Q: The target is an anti-anti-sigma factor from Pseudonocardia: MTRPRPHTHVMLVEKREHPTGAVLLTIHGEIDAATSPALERRLRDYSGTTDRVVLDLREVTFLSVHAITMLTATHTHAASRGTALQLIVGRGSPVERALLVTDRLHPSPLAITITDER
The starting minibinder is: NEDVEVAKEGLKIYKKYRKKYPGKKEKKIALALALKELLKEKNVKISDEIIDDLRNGDDFIFSAVLLSKELREKGEYPVLYAFQFMYHMYLND

Here is the predicted structure of the unmutated complex.
């Protein structure tokens, strides 16, 4: 029996625009070295085109250290072009755990909103 | 914090093997050996096939993603983050 390849079931991005012009990206699945390049490209496309990108990570089941590093670099790039990147993270989630351990080793300027799950 | 302490241990082990295997073509060997040592020290069982694929396989990203999924499925989060930090350092070497 052949094991399915993980990259075929990894990440879905849903986009909405808020009436204020902010862009909301809701991510499902996993953000890792395989999926990060596509997400990075999308985030960079919005840099300088809107005041704020909200990245909703509550449906993300895994966030790699590589992906956190990519988000940090993207935050800096977007900020230089006038775009704030803001992360929504579920309390007690695997994403929160990854962000905490990474911040303890490599503090990050990421703007993170921790919320109770719905 | 166990996650942080194990991650520091993993990075130390990786740096040790990079001194022994300093060439750019030797990065995979250093990562695989560091991972094997960490897994043994933490008594975590991962199939040799996955570790061999990381060292020798044609698709390094796929192998790293698969390893991370298996560690997560086993609930081995301190080792998972240690591998993620070693992998991050590997990518930037």
């Amino acid at each position: 029996m052949t094991r399915p390849r993980p990259h075929t079931h990894v990440m879905l991005v849903e986009k909405r625009e808020h009436p204020t012009g902010a862009v909301l990206l809701t991510i499902h699945g996993e953000i890792d070295a395989a999926t990060s390049p596509a997400l990075e490209r999308r985030l960079r496309d919005y840099s300088g085109t809107t005041d704020r990108v909200v990245l909703d990570l509550r449906e993300v089941t895994f966030l790699s250290v590589h992906a956190i590093t990519m988000l940090t670099a993207t935050h800096t790039h977007a900020a230089s072009r006038g775009t704030a990147l803001q992360l929504i993270v579920g309390r007690g989630s695997p994403v929160e755990r990854a962000l905490l351990v990474t911040d303890r080793l490599h503090p990050s300027p990421l703007a993170i909103t921790i919320t109770d799950e719905r | 914090n166990e996650d942080v302490e194990v991650a520091k241990e993993g990075l130390k082990i990786y740096k040790k093997y990079r001194k022994k295997y300093p060439g750019k073509k030797e990065k995979k060997i250093a990562l695989a050996l560091a991972l094997k040592e960490l897994l043994k020290e933490k008594n975590v069982k991962i199939s040799d096939e996955i570790i061999d694929d990381l060292r020798n396989g044609d698709d390094f990203i796929f192998s790293a993603v698969l390893l991370s999924k298996e560690l997560r499925e086993k609930g081995e989060y301190p080792v998972l983050y240690a591998f993620q930090f070693m992998y991050h350092m590997y990518l930037n070497d």

A: All structures and outcomes here come from computation, not experiment.

Q: Binder Asn1, at the chain's tip, grazes target Arg104. Is N1D predicted to be beneficial, detrimental or neutral?

A: Beneficial. Asp1 forms a salt bridge with target Arg97, and binder Asp3 gains contact with that arginine. Negative charge probably suits this basic patch. N1D joins the baseline.

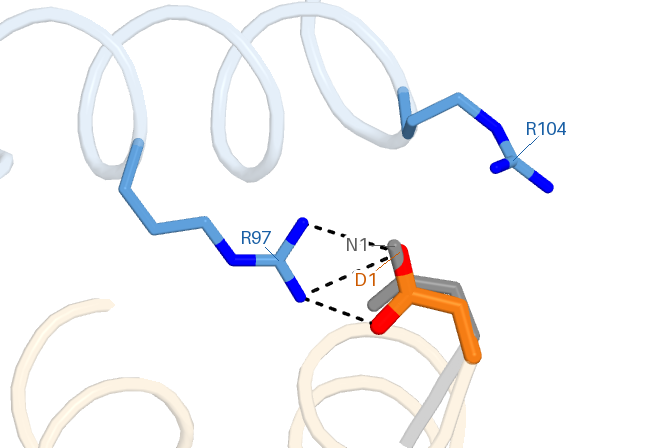
N1D near target Arg97 and Arg104, with the old side chain gray, the new one orange and target residues blue. Each close-up shows one of several predicted models, with close polar atoms joined by dashes; the text counts only contacts that most of the models share.

Q: Binder Glu49 has no consistent contact, while Arg72 pairs with target Glu30 and rests against target Phe62. Does E49K with R72H do anything to binding?

A: Yes, it is predicted to weaken it greatly, and the mutant cannot be placed reliably. Losing Arg72's salt bridge is a plausible cause, but the charge reversal at 49 could also matter.

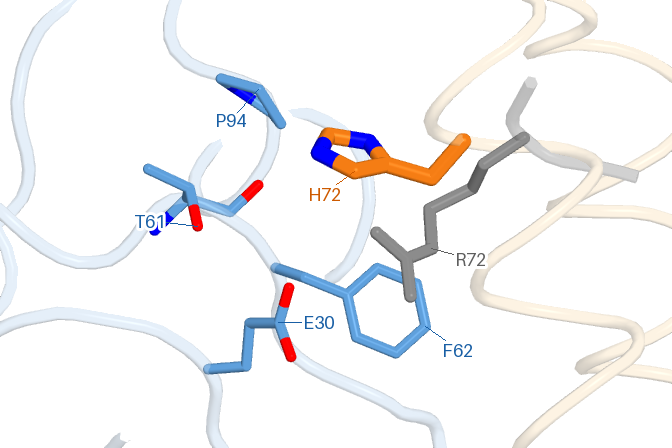
R72H with target Glu30 and Phe62.

Q: Binder Phe85, in helix 5, touches target Val65, Val101, Thr102, Leu105 and His106. Does F85M favour binding or disfavour it?

A: The prediction strongly disfavours it. Of those partners, methionine keeps only Val65 and Leu105. A flexible chain probably fills this largely hydrophobic site less well than a broad ring.

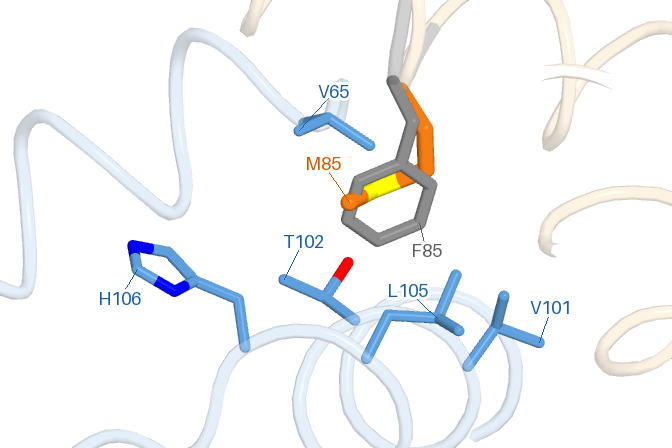
F85M among target Val65, Val101, Thr102, Leu105 and His106.

Q: Binder Asp1 pairs with target Arg97. What happens to binding in the D1R mutant?

A: It is expected to fall sharply. Arg1 finds no lasting partner. The salt bridge is gone, and the target's arginines probably repel the new positive charge.

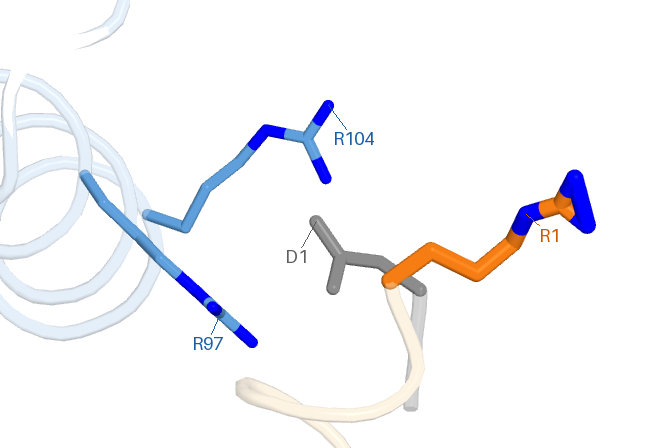
D1R near target Arg97 and Arg104.

Q: Binder His88 lies against target Val65 and Thr69. Would swapping the baseline for H88N improve our design?

A: Yes, a predicted improvement. Asn88 keeps the Val65 contact and hydrogen-bonds to Thr69, so the smaller amide seems better placed to meet that hydroxyl. H88N is kept.

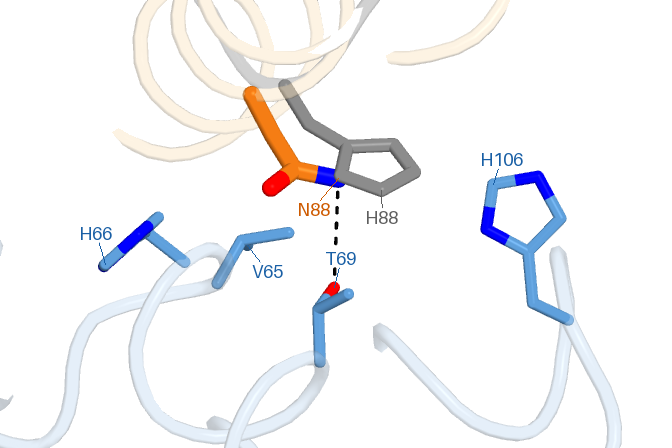
H88N with target Val65 and Thr69.

Q: Binder Gln84 touches target Ser64 and Val65, hydrogen-bonding to the latter's backbone. How would you describe the impact of Q84D?

A: Very negative for predicted binding. Asp84 touches both residues but loses the hydrogen bond. It is probably too short, and its charge may be costly to bury.

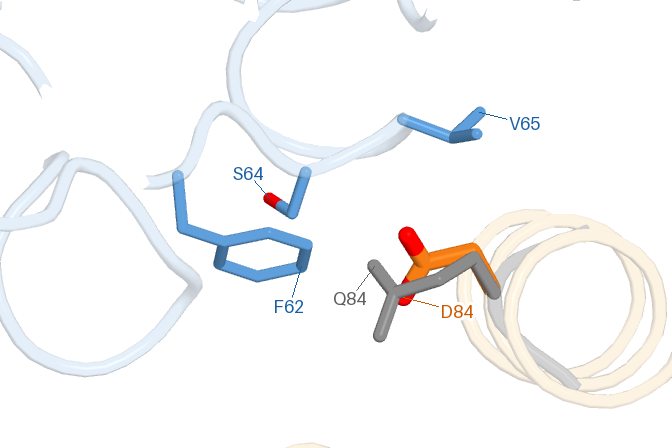
Q84D with target Phe62, Ser64 and Val65.

Q: Binder Leu11 brushes target Leu105, and Tyr81 sits against target Ala98 and Val101. Which label fits L11Q with Y81I?

A: Highly detrimental, by prediction. Gln11 skims target Leu105 and His106. Ile81 trades Ala98 for Arg97, and binder Asp1 loses its salt bridge. Removing the ring may unsettle this patch, though neither substitution is isolated.

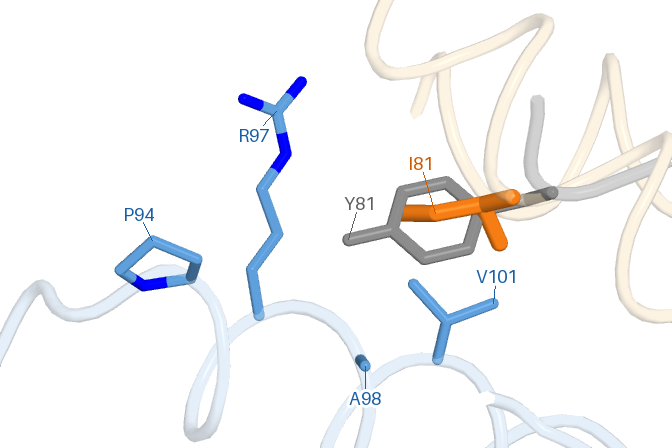
Y81I with target Arg97, Ala98 and Val101.

Q: Binder Ala7 just reaches target Leu105, and Tyr87 contacts target Ala33. Does A7K with Y87F affect binding?

A: Yes, predicted binding is much weaker, with no trustworthy arrangement of the complex. A long, charged lysine might crowd Leu105, but this mutant alone cannot separate the two substitutions.

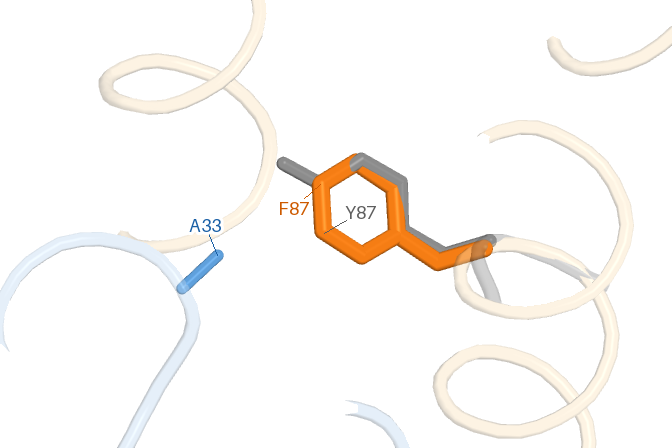
Y87F near target Ala33, with the mutant overlaid on the earlier design's pose.

Q: Does D1W, replacing the binder aspartate paired with target Arg97, favour binding?

A: It is predicted to disfavour it heavily. Trp1 lies against target Leu100, Val101 and Arg104, but that added surface apparently cannot make up for the salt bridge.

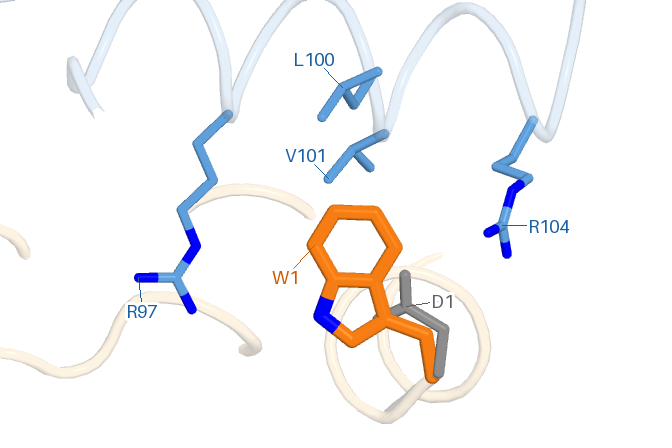
D1W with target Arg97, Leu100, Val101 and Arg104.

Q: Binder Tyr87 rests on target Ala33. What happens to binding with Y87W?

A: It likely goes down in the prediction. Trp87 still meets Ala33, but binder Ile61 loses target Ala34 and binder Lys8 loses target Leu105. The bulkier ring may nudge the partners apart.

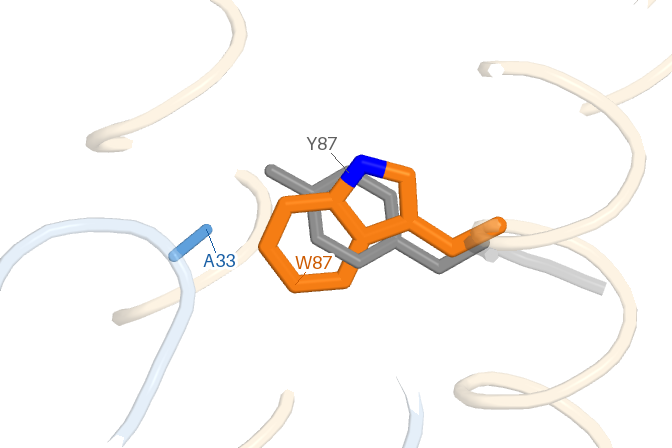
Y87W beside target Ala33.

Q: Binder Lys8, in helix 1, leans on target Leu105. Would K8R improve on the baseline?

A: No, it is predicted to be a lateral change. Arg8 keeps that contact and hydrogen-bonds to the backbone of target Arg104. The extra bond brings no evident benefit, and Lys8 stays.

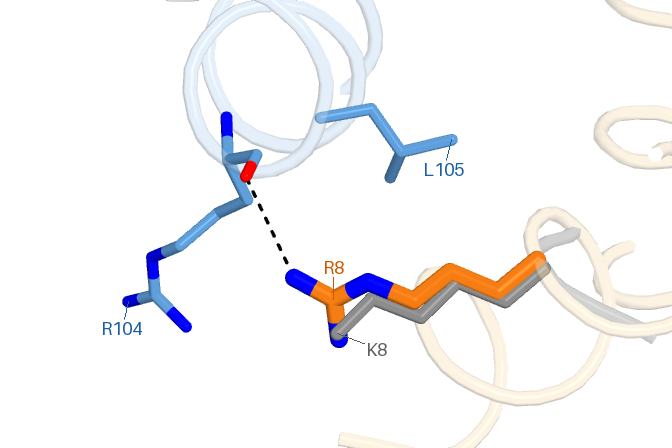
K8R with target Arg104 and Leu105.

Q: Binder Phe62, in helix 4, touches target Arg5. What is the impact of F62V?

A: Negligible, the prediction suggests. Val62 makes no regular contact, so the ring probably contributes little against the target's N-terminal loop. The baseline is unchanged.

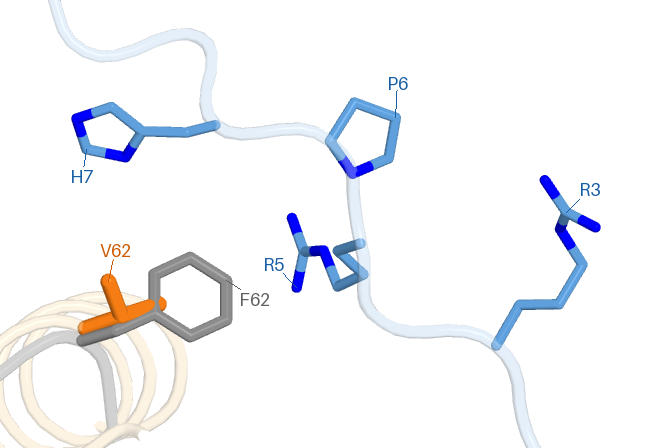
F62V near target Arg3, Arg5, Pro6 and His7.

Q: Binder Lys8 touches target Leu105, binder Phe62 touches target Arg5, and binder Lys69 hydrogen-bonds to target Thr8. How would you label K8R, F62E and K69R together?

A: Beneficial, as computed. Arg8 retains Leu105, Glu62 lightly brushes target Arg5 and His7, and Arg69 forms a salt bridge with target Glu30. Better charge matching may explain it. K8R alone is neutral, but no single substitution can take the credit. All three enter the baseline.

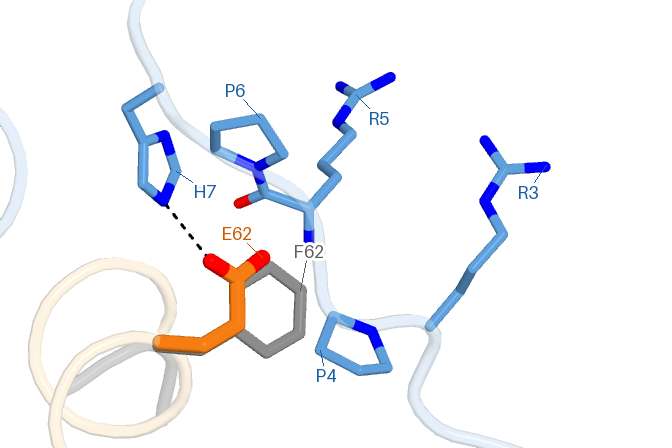
F62E near target Arg3, Arg5 and His7.

Q: Binder Asp3 pairs with target Arg97 and touches Val101, while binder Ile61 covers target Ala33 and Ala34. Does D3S with I61F change binding?

A: Yes, it is expected to weaken it substantially. Ser3 keeps Val101 but loses the salt bridge. Phe61 meets both alanines, while binder Tyr87 loses Ala33. Lost charge, added bulk or both could be responsible.

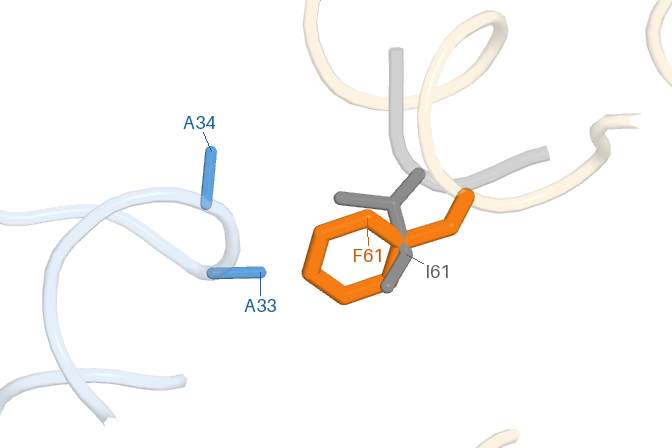
I61F with target Ala33 and Ala34.

Q: In this baseline, binder Gln84 touches target Phe62, Ser64 and Val65, bonding to Val65's backbone. Is Q84D favourable here?

A: No, the prediction disfavours it, though less severely than before. Asp84 loses the hydrogen bond and the contact with target Phe62, again suggesting that glutamine's reach matters.

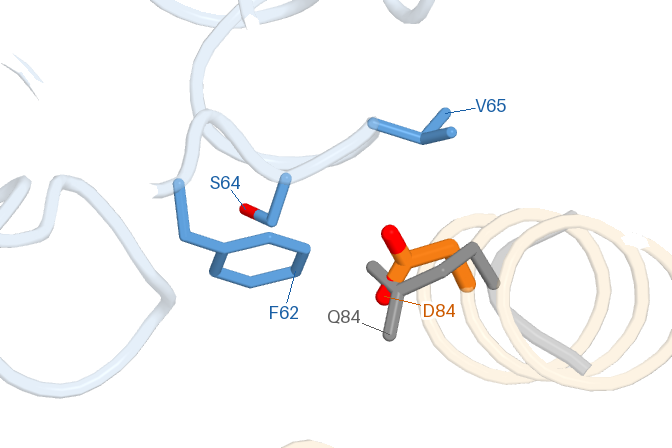
Q84D beside target Phe62, Ser64 and Val65.

Q: Binder Ala82 has no stable target contact, and Tyr87 lies on target Ala33. What happens with A82G and Y87F?

A: Predicted binding goes up, and both are kept. Gly82 makes no firm contact either, and Phe87 retains Ala33. Binder Arg8 and Tyr81 gain hydrogen bonds to the backbones of target Arg104 and Ala98, respectively, perhaps through a small shift in fit. Neither substitution is isolated, but Phe87 appears tolerated, which casts suspicion on A7K in the earlier pair.

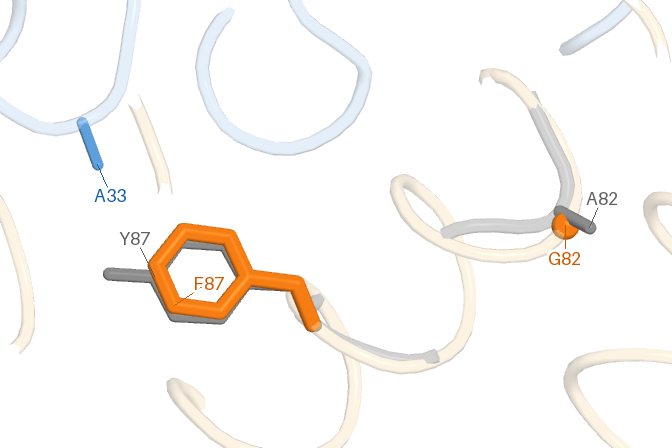
Y87F and A82G, with target Ala33.

Q: Binder Arg69 pairs with target Glu30, and Gln84 touches target Ser64 and bonds to target Val65's backbone. Would R69K with Q84S improve on the baseline?

A: No, a predicted setback. Lys69 preserves the salt bridge, whereas Ser84 keeps only a Val65 contact, without the hydrogen bond. That echoes Q84D, though R69K may contribute.

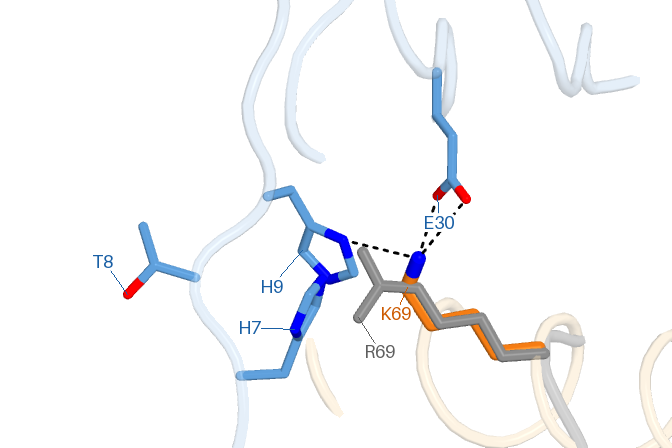
R69K with target Thr8 and Glu30.

Q: Which design is best overall?

A: The baseline carrying N1D, K8R, F62E, K69R, A82G, Y87F and H88N, which has a confidently modelled interface and far better predicted binding than the start: DEDVEVAREGLKIYKKYRKKYPGKKEKKIALALALKELLKEKNVKISDEIIDDLRNGDDFIESAVLLSRELREKGEYPVLYGFQFMFNMYLND

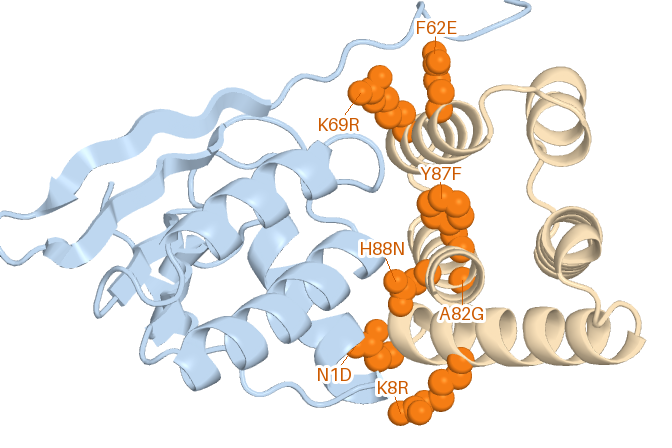
The final complex, with the target pale blue, the binder pale orange and side chains that differ from the start as orange spheres.

Q: What does this target want from a binder?

A: The predictions favour a hydrophobic centre flanked by matched charges. On the binder's helix 5, that means Phe85 against target Val65, Thr102, Leu105 and His106, with Gln84 reaching target Val65's backbone and Asn88 bonding to target Thr69. Binder Tyr81 covers target Ala98 and Val101, while Ile61 and Phe87 meet target Ala33.

Around these, acidic binder residues at 1 and 3 face target Arg97, and arginines at 69 and 72 face target Glu30. Binder Glu49 and Asp53 also pair with target Arg3 in the final model, although their worth is untested individually. Binder position 62 needs no ring, and position 8 takes lysine or arginine.

The predictions argue against arginine or tryptophan at 1, a shorter side chain at 84, methionine at 85 and tryptophan at 87. Warnings against the substitutions at 3, 7, 11, 49, 61, 72 and 81 are less certain, because each comes paired with another.